Mutational analysis of a minibinder designed against CcmA

The target was the cell shape determination protein CcmA from Bacteria candidate phyla.

Target sequence: MLNQNILTSSAIEDEIRIAAIEERDIDFSDKTLPGLILEKKVLEQTLNLEGATVLSGISLEEAALKKGIRAKGAKINGSFYMGSAQINGDINLTGASIKGGVNFIEAMVAGILCLDNLQLEGFLSLARAQFKKDVLLRNMNVLDSYQAGLIIKGDVYLREAVIAGNLDLSGSKIEGTLDLVQIFIGKNVNLENAKIGNFLITKKAIIKGKFKLNNATYKEIIE

Starting binder sequence: MSAYENLAFKLVRIIDHLREYFFGNNEEEINKIAKKIAEIINSEAKGTEELLDKISEIVKKGKKGEFKKKEEVLDEIEKVLKEFEKEQGIKLSD

Predicted complex (target, then binder):
């Protein structure tokens, strides 16, 4: 058991305000937060959650981040919700652990999205989102989640997403379905060594570069 | 996304907001509410999505300071759940 100083609401608000004044990153690194709900907020500085523990979820729904998010190794005991958010930088969740699902539906991300080595209990949705650079989802572990007697499938939805760069899912394990219906990808898709427990759906996908499937497994491909 | 997955997502969002609102307190009551909502979702009762939207609105009202005590949010949610239980003729866990 860790001795934890859980940040208060005022401490969180103060750090965001002070970081903007001092023109530095919002620093929640290695802190414990009860939750981080910043819906419709405008953040001027990078949000640093590296090594943080969030006891519930994070919501940046409809938020505008002028810079990026660093959350390498963060432990989030709820959802990571970014529906319709606008992020003018990179998002890095390398090696994070998330227990409630990840939602980027209709988000816009100007930088690189990196979810490499993510441990996710729940779904990942990038449906109808726009990414100006690469989307890196390498060596993830996306598992079914059991919440209050409900089963939330470990699916990955990229339906109708637009990715100007590469989509890299190499080495990822997805217990459910990978849905790429009507995706647009400006460069390559890499699924080498991916393990998809159910369907791989590629109907109406537009991939300008290569589509690599070497050693990928799936129950069925639906083209 | 399936209807079930949409409702499950709404449940996760409600619980996230409640936990943040109560600052990690009242976990037992929050978990009981989550279980009741899950049972309603699994029952496939009509009006479940509308119910969950109503519960989400109660949490939003609490965050805006429209209740004198934070715990009144939980009481209001329980009241809405009991009304739904009666209307649908279903039996929810304690």
């Amino acid at each position: 058991m860790l001795n934890q100083n859980i940040l208060t609401s005022s401490a969180i608000e103060d750090e965001i305000r002070i970081a903007a004044i001092e023109e530095r990153d919002i620093d929640f690194s290695d802190k414990t937060l009860p939750g981080l709900i910043l819906e419709k907020k405008v953040l001027e500085q990078t949000l640093n959650l590296e090594g943080a523990t969030v006891l519930s979820g994070i919501s940046l729904e409809e938020a505008a981040l002028k810079k990026g998010i660093r959350a390498k190794g963060a432990k989030i005991n709820g959802s990571f919700y970014m529906g319709s958010a606008q992020i003018n930088g990179d998002i890095n969740l390398t090696g994070a652990s998330i227990k409630g699902g990840v939602n980027f539906i209709e988000a816009m991300v100007a930088g690189i999205l990196c979810l490499d080595n993510l441990q996710l209990e729940g779904f990942l949705s990038l449906a109808r989102a726009q990414f100006k650079k690469d989307v890196l989802l390498r060596n993830m572990n996306v598992l079914d989640s059991y919440q209050a007697g409900l089963i939330i499938k470990g699916d990955v939805y990229l339906r109708e997403a637009v990715i100007a760069g590469n989509l890299d899912l190499s080495g990822s394990k997805i217990e459910g379905t990978l849905d790429l219906v009507q995706i647009f990808i400006g460069k390559n898709v890499n699924l080498e060594n991916a393990k998809i427990g159910n369907f791989l759906i590629t109907k109406k996908a537009i991939i300008k570069g290569k589509f690599k499937l070497n050693n990928a497994t799936y129950k069925e491909i639906i083209e | 996304m399936s209807a079930y997955e949409n409702l499950a997502f709404k449940l996760v969002r409600i619980i996230d907001h409640l936990r943040e609102y109560f600052f990690g307190n009242n976990e037992e009551e929050i978990n009981k509410i989550a279980k009741k909502i899950a049972e309603i979702i699994n029952s496939e009762a009509k009006g479940t999505e509308e119910l969950l939207d109503k519960i989400s609105e109660i949490v939003k009202k609490g965050k805006k300071g429209e209740f004198k005590k934070k715990e009144e949010v939980l009481d209001e949610i329980e009241k809405v759940l009991k009304e739904f239980e009666k209307e649908q003729g279903i039996k929810l866990s304690d």

All structures and binding effects described here were computed, and none was measured.

When R19D and F23I were applied to the starting binder, predicted binding strengthened. Position 19, in the binder's first helix, only grazed target Ser56 as either Arg or Asp. In the following loop, Phe23 had lain against target Ile6, Leu7, Thr8 and Pro34, whereas the smaller Ile kept only Pro34. Binder Val12 gained contact with target Gln147. These changes did not clearly explain the improvement. The mutant became the parent sequence.

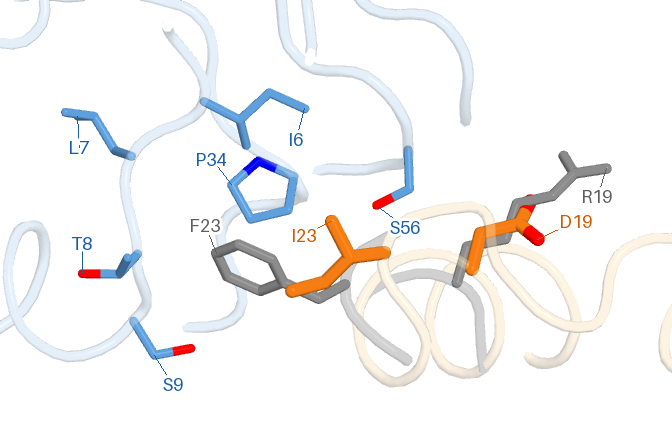
R19D and F23I near target Ile6, Leu7, Thr8, Pro34 and Ser56, with old side chains gray, new ones orange and target residues blue. Throughout, dashed lines are the polar contacts of just the one model drawn; the text goes by what most predictions agree on, which may be fewer bonds.

Predicted binding by the Y4F/A38V mutant trailed far behind that of the parent sequence, which was retained. Binder Tyr4, in the first helix, had rested on target Leu150 and hydrogen-bonded to the Ile151 backbone, while Ala38, in the second, had met target Ala148 and Leu150. The mutant could not be placed reliably. Loss of the hydroxyl, crowding by the branched Val, or both may have been responsible.

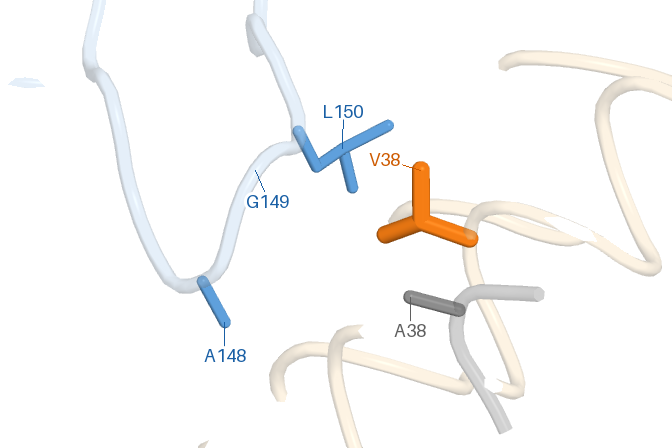
A38V beside target Ala148, Gly149 and Leu150.

If F9M were made, binding would probably be severely compromised. In the parent sequence, Phe9 of the first helix sat against target Ser79, Tyr81, Gly101, Asn103 and Phe123. No dependable binding mode emerged with Met, suggesting that a flexible hydrophobic chain could not replace a flat ring beside the target's aromatic residues. The mutation was discarded.

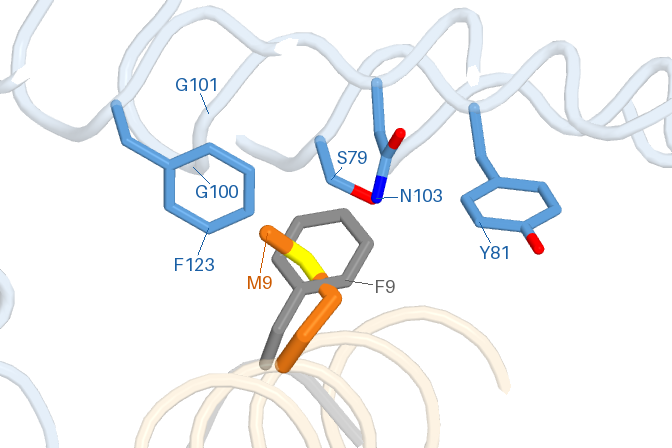
F9M, overlaid on the parent's pose, with target Ser79, Tyr81, Gly101, Asn103 and Phe123.

Where A8G and N42K were made together, predicted affinity fell sharply, and neither was kept. Binder Ala8 had contacted target Ile152, whereas Asn42, in the second helix, had only brushed target Leu150. The mutant's position on the target was uncertain. Gly removes a methyl group and tends to destabilize helices, a plausible cause, although the added Lys may also have contributed.

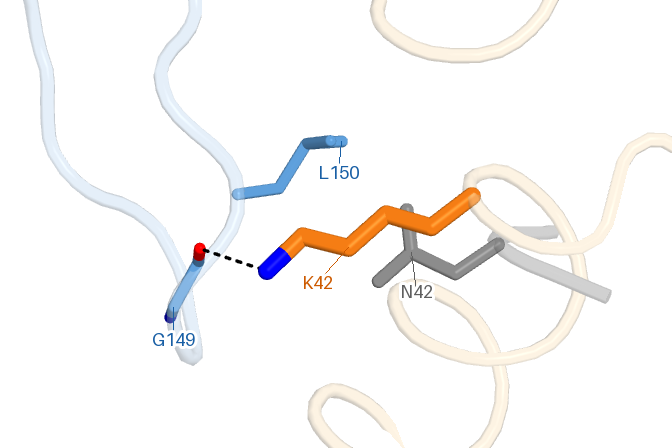
N42K near target Gly149 and Leu150.

Once Y4F and V12H were introduced, the binder was predicted to bind far more loosely, so the parent sequence stood. Phe could not reproduce the hydrogen bond from binder Tyr4 to target Ile151, and His put a larger, polar ring where Val12 had fitted against target Gly100 and Gln147. No reliable complex was obtained. Both mutants containing Y4F had now fared badly, but each carried a second mutation.

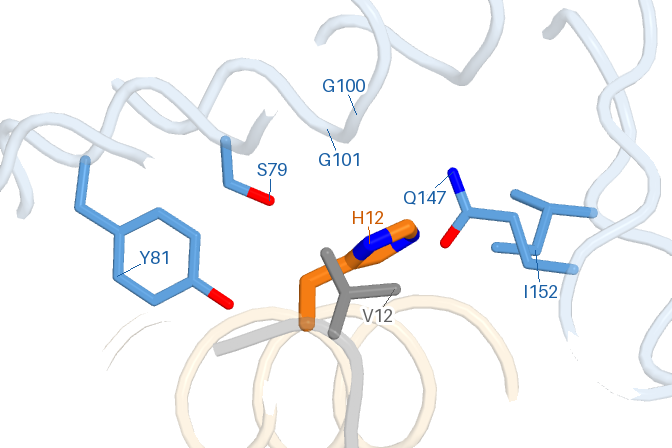
V12H among target Ser79, Tyr81, Gly100, Gly101, Gln147 and Ile152.

The binder bearing F9E was predicted to engage the target much less tightly than the parent sequence and was set aside. Its binding mode was unresolved. Glu replaced the ring that had met target Tyr81 and Phe123 with a carboxylate, which would be costly to shield from water. As with Met, losing the aromatic surface probably mattered.

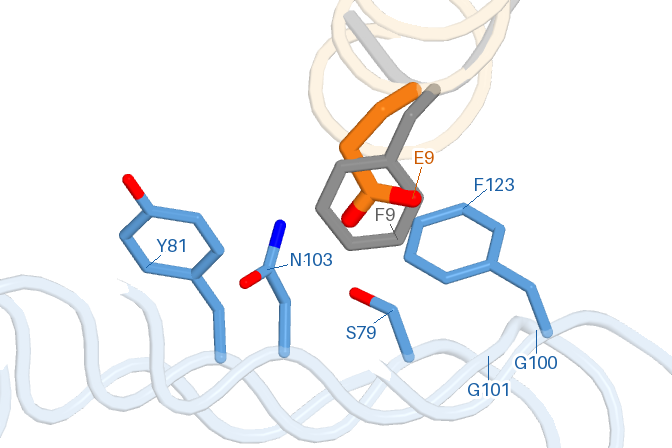
F9E, superimposed on the parent's pose, with target Ser79, Tyr81, Gly101, Asn103 and Phe123.

With H17Y and I23V applied, the modelled interaction grew stronger. Binder His17, in the first helix, had contacted target Ile37 and hydrogen-bonded to Glu39. Tyr preserved both interactions and also lay against Glu39, while binder Lys60, in the third helix, gained a salt bridge to that residue. Val23 only skimmed target Pro34. Fuller engagement of Glu39 may have helped, although the mutations were not separated. Both were carried into the new parent sequence.

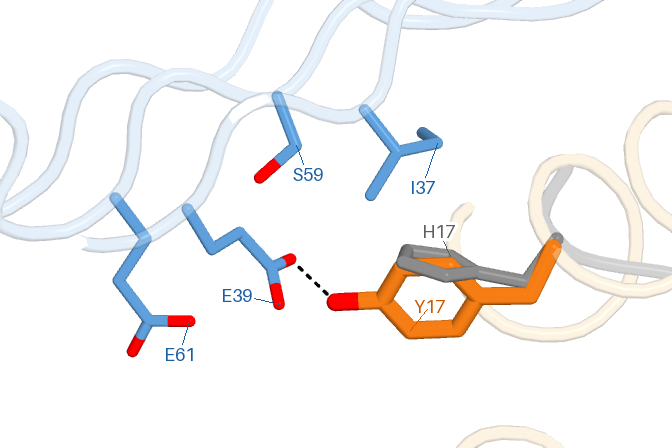
H17Y beside target Ile37, Glu39, Ser59 and Glu61.

Computed binding by the A8M mutant fell well short of that of the parent sequence, and Ala was retained. The methyl group of binder Ala8 had fitted against target Ile152, but the mutant had no well-defined placement. Met was probably too long for this space. Together with the earlier Gly mutant, this suggested a preference for a small but not absent side chain.

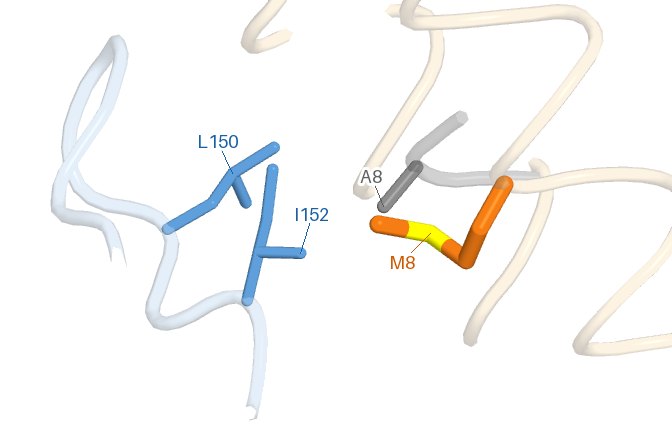
A8M next to target Leu150 and Ile152.

Were D16A and I41K made, binding would probably be greatly impaired. Binder Asp16, in the first helix, had nestled against target Gly57 and Gly78 and hydrogen-bonded to both the backbone and side chain of Ser79. Ile41, in the second helix, had covered target Leu150. The mutant, which could not be positioned with confidence, lost a polar anchor and put a charge beside a hydrophobic residue. Either could have accounted for the decline, and both mutations were dropped.

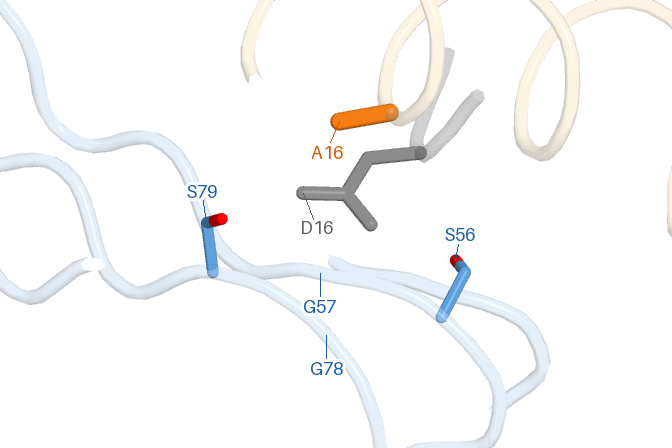
D16A with target Ser56, Gly57, Gly78 and Ser79.

Where L11A and D16S were combined, predicted affinity dropped steeply, leaving the parent sequence in place. Binder Leu11, in the first helix, had leaned on target Leu150, which Ala would be less able to reach. Ser16 could still form hydrogen bonds but was shorter than Asp and uncharged, so it may have missed target Ser79. Without a trustworthy model of the complex, the two effects could not be distinguished.

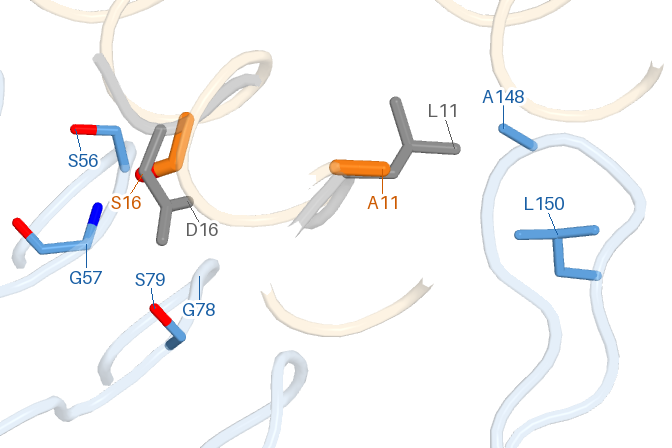
L11A and D16S, laid over the parent's pose, with target Ser56, Gly57, Gly78, Ser79, Ala148 and Leu150.

Once R13K and K63V were introduced, the binder was expected to bind much more weakly, and neither was adopted. Lys13, in the first helix, kept the salt bridges to target Glu39 and Glu61 and the contact with Tyr81 that Arg had made. In the third helix, Val63 lost the marginal contact of Lys with target Ile37. Binder Phe9 gained a backbone hydrogen bond with target Tyr81 but left Ser79. These modest shifts did not explain so large a decline.

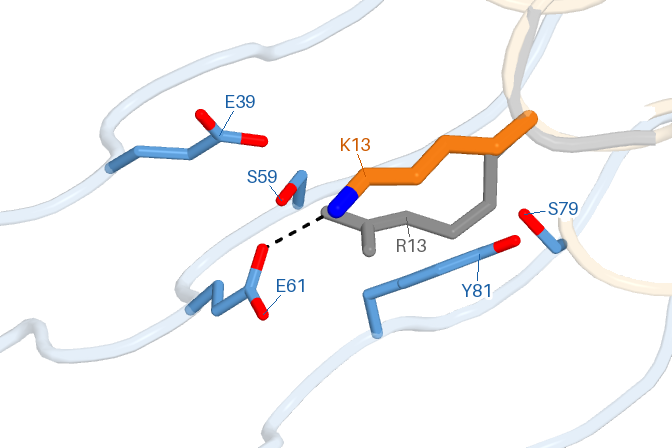
R13K among target Glu39, Ser59, Glu61, Ser79 and Tyr81.

The binder bearing R13H was predicted to hold the target far less tightly than the parent sequence and was rejected. No credible pose was found. Shorter and mostly neutral, His was unlikely to bridge target Glu39 and Glu61 as binder Arg13 had. Since the Lys mutant also fared poorly, albeit with a second mutation, the broad guanidinium group may have mattered beyond its charge.

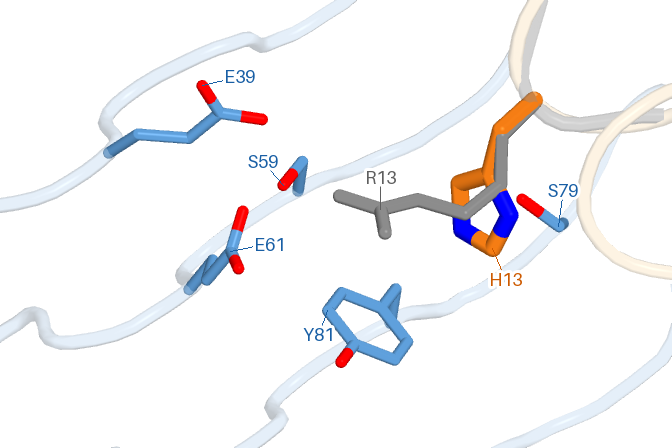
R13H, overlaid on the parent's pose, with target Glu39, Ser59, Glu61, Ser79 and Tyr81.

When F9Y was applied, predicted binding weakened markedly, and Phe was kept. Binder Tyr9 still met target Tyr81 and Phe123 but lost Ser79, Gly101 and Asn103. Binder Met1 also parted from target Tyr157, and Val12 from Gly100. The added hydroxyl may have prevented the ring from seating fully. With the Met and Glu results, this pointed to a site closely matched to Phe.

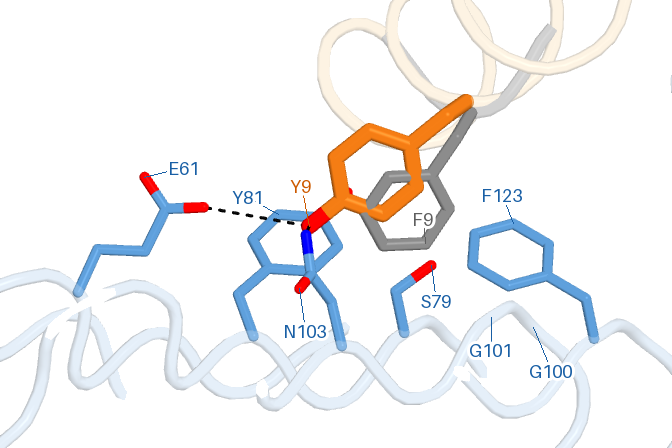
F9Y among target Ser79, Tyr81, Gly100, Gly101, Asn103 and Phe123.

Modelled binding by the D16S/Y17V mutant lagged far behind that of the parent sequence, which again stood. The mutant's orientation was uncertain. It lacked the Asp16 carboxylate that had engaged target Ser79, and Val17 could not supply the hydrogen bond to target Glu39 made by both His and Tyr. Every mutant lacking Asp16 had fared badly, although that position was never changed alone.

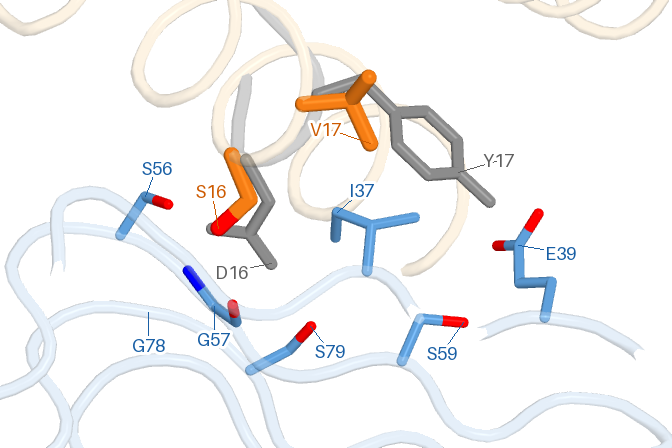
D16S and Y17V, superimposed on the parent's pose, with target Ile37, Glu39, Ser56, Gly57, Gly78 and Ser79.

If D19R were made, binding would probably be improved. This mutation restored the starting residue, and Arg19, like Asp, made only glancing contact with target Ser56. However, binder Asp16 gained contact with target Ser56, and Glu20 with Pro34. The benefit may therefore have been indirect, perhaps because Arg favors helices and relieved repulsion among these neighboring acidic residues. It also hinted that F23I had driven the first mutant's gain. D19R was retained.

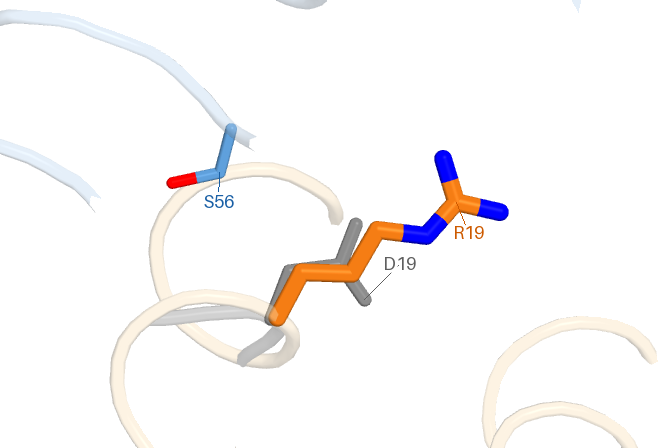
D19R near target Ser56.

This mutant was the best overall. It differed from the starting binder only by H17Y and F23V, had a confidently modelled interface and was predicted to bind far better.

Final binder sequence: MSAYENLAFKLVRIIDYLREYFVGNNEEEINKIAKKIAEIINSEAKGTEELLDKISEIVKKGKKGEFKKKEEVLDEIEKVLKEFEKEQGIKLSD

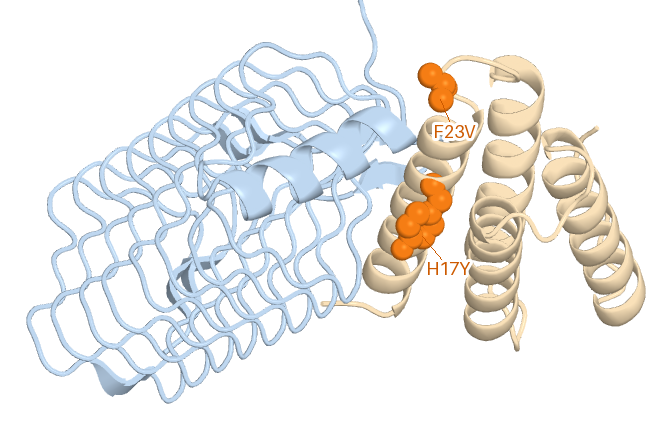
The final complex, with the target pale blue, the binder pale orange and side chains differing from the start shown as orange spheres.

Overall, the predictions favored an interface carried mainly by the binder's first helix. Single mutations gave the clearest evidence: Phe9 suited the site at target Tyr81 and Phe123, small Ala8 suited Ile152, and long, cationic Arg13 suited Glu39 and Glu61. Arg was also preferred to Asp at binder position 19. Paired mutations lent weaker support to hydrogen-bonding Tyr4, Asp16 and Tyr17, facing target Ile151, Ser79 and Glu39 respectively, and to compact Val12 against target Gly100. They also favored keeping nonpolar Leu11, Ala38 and Ile41 near target Leu150, with a small aliphatic residue at binder position 23. The predictions argued against Met, Glu or even Tyr at binder position 9, bulk at 8 and His at 13, and less conclusively against Lys at 13 or removal of the carboxylate at 16.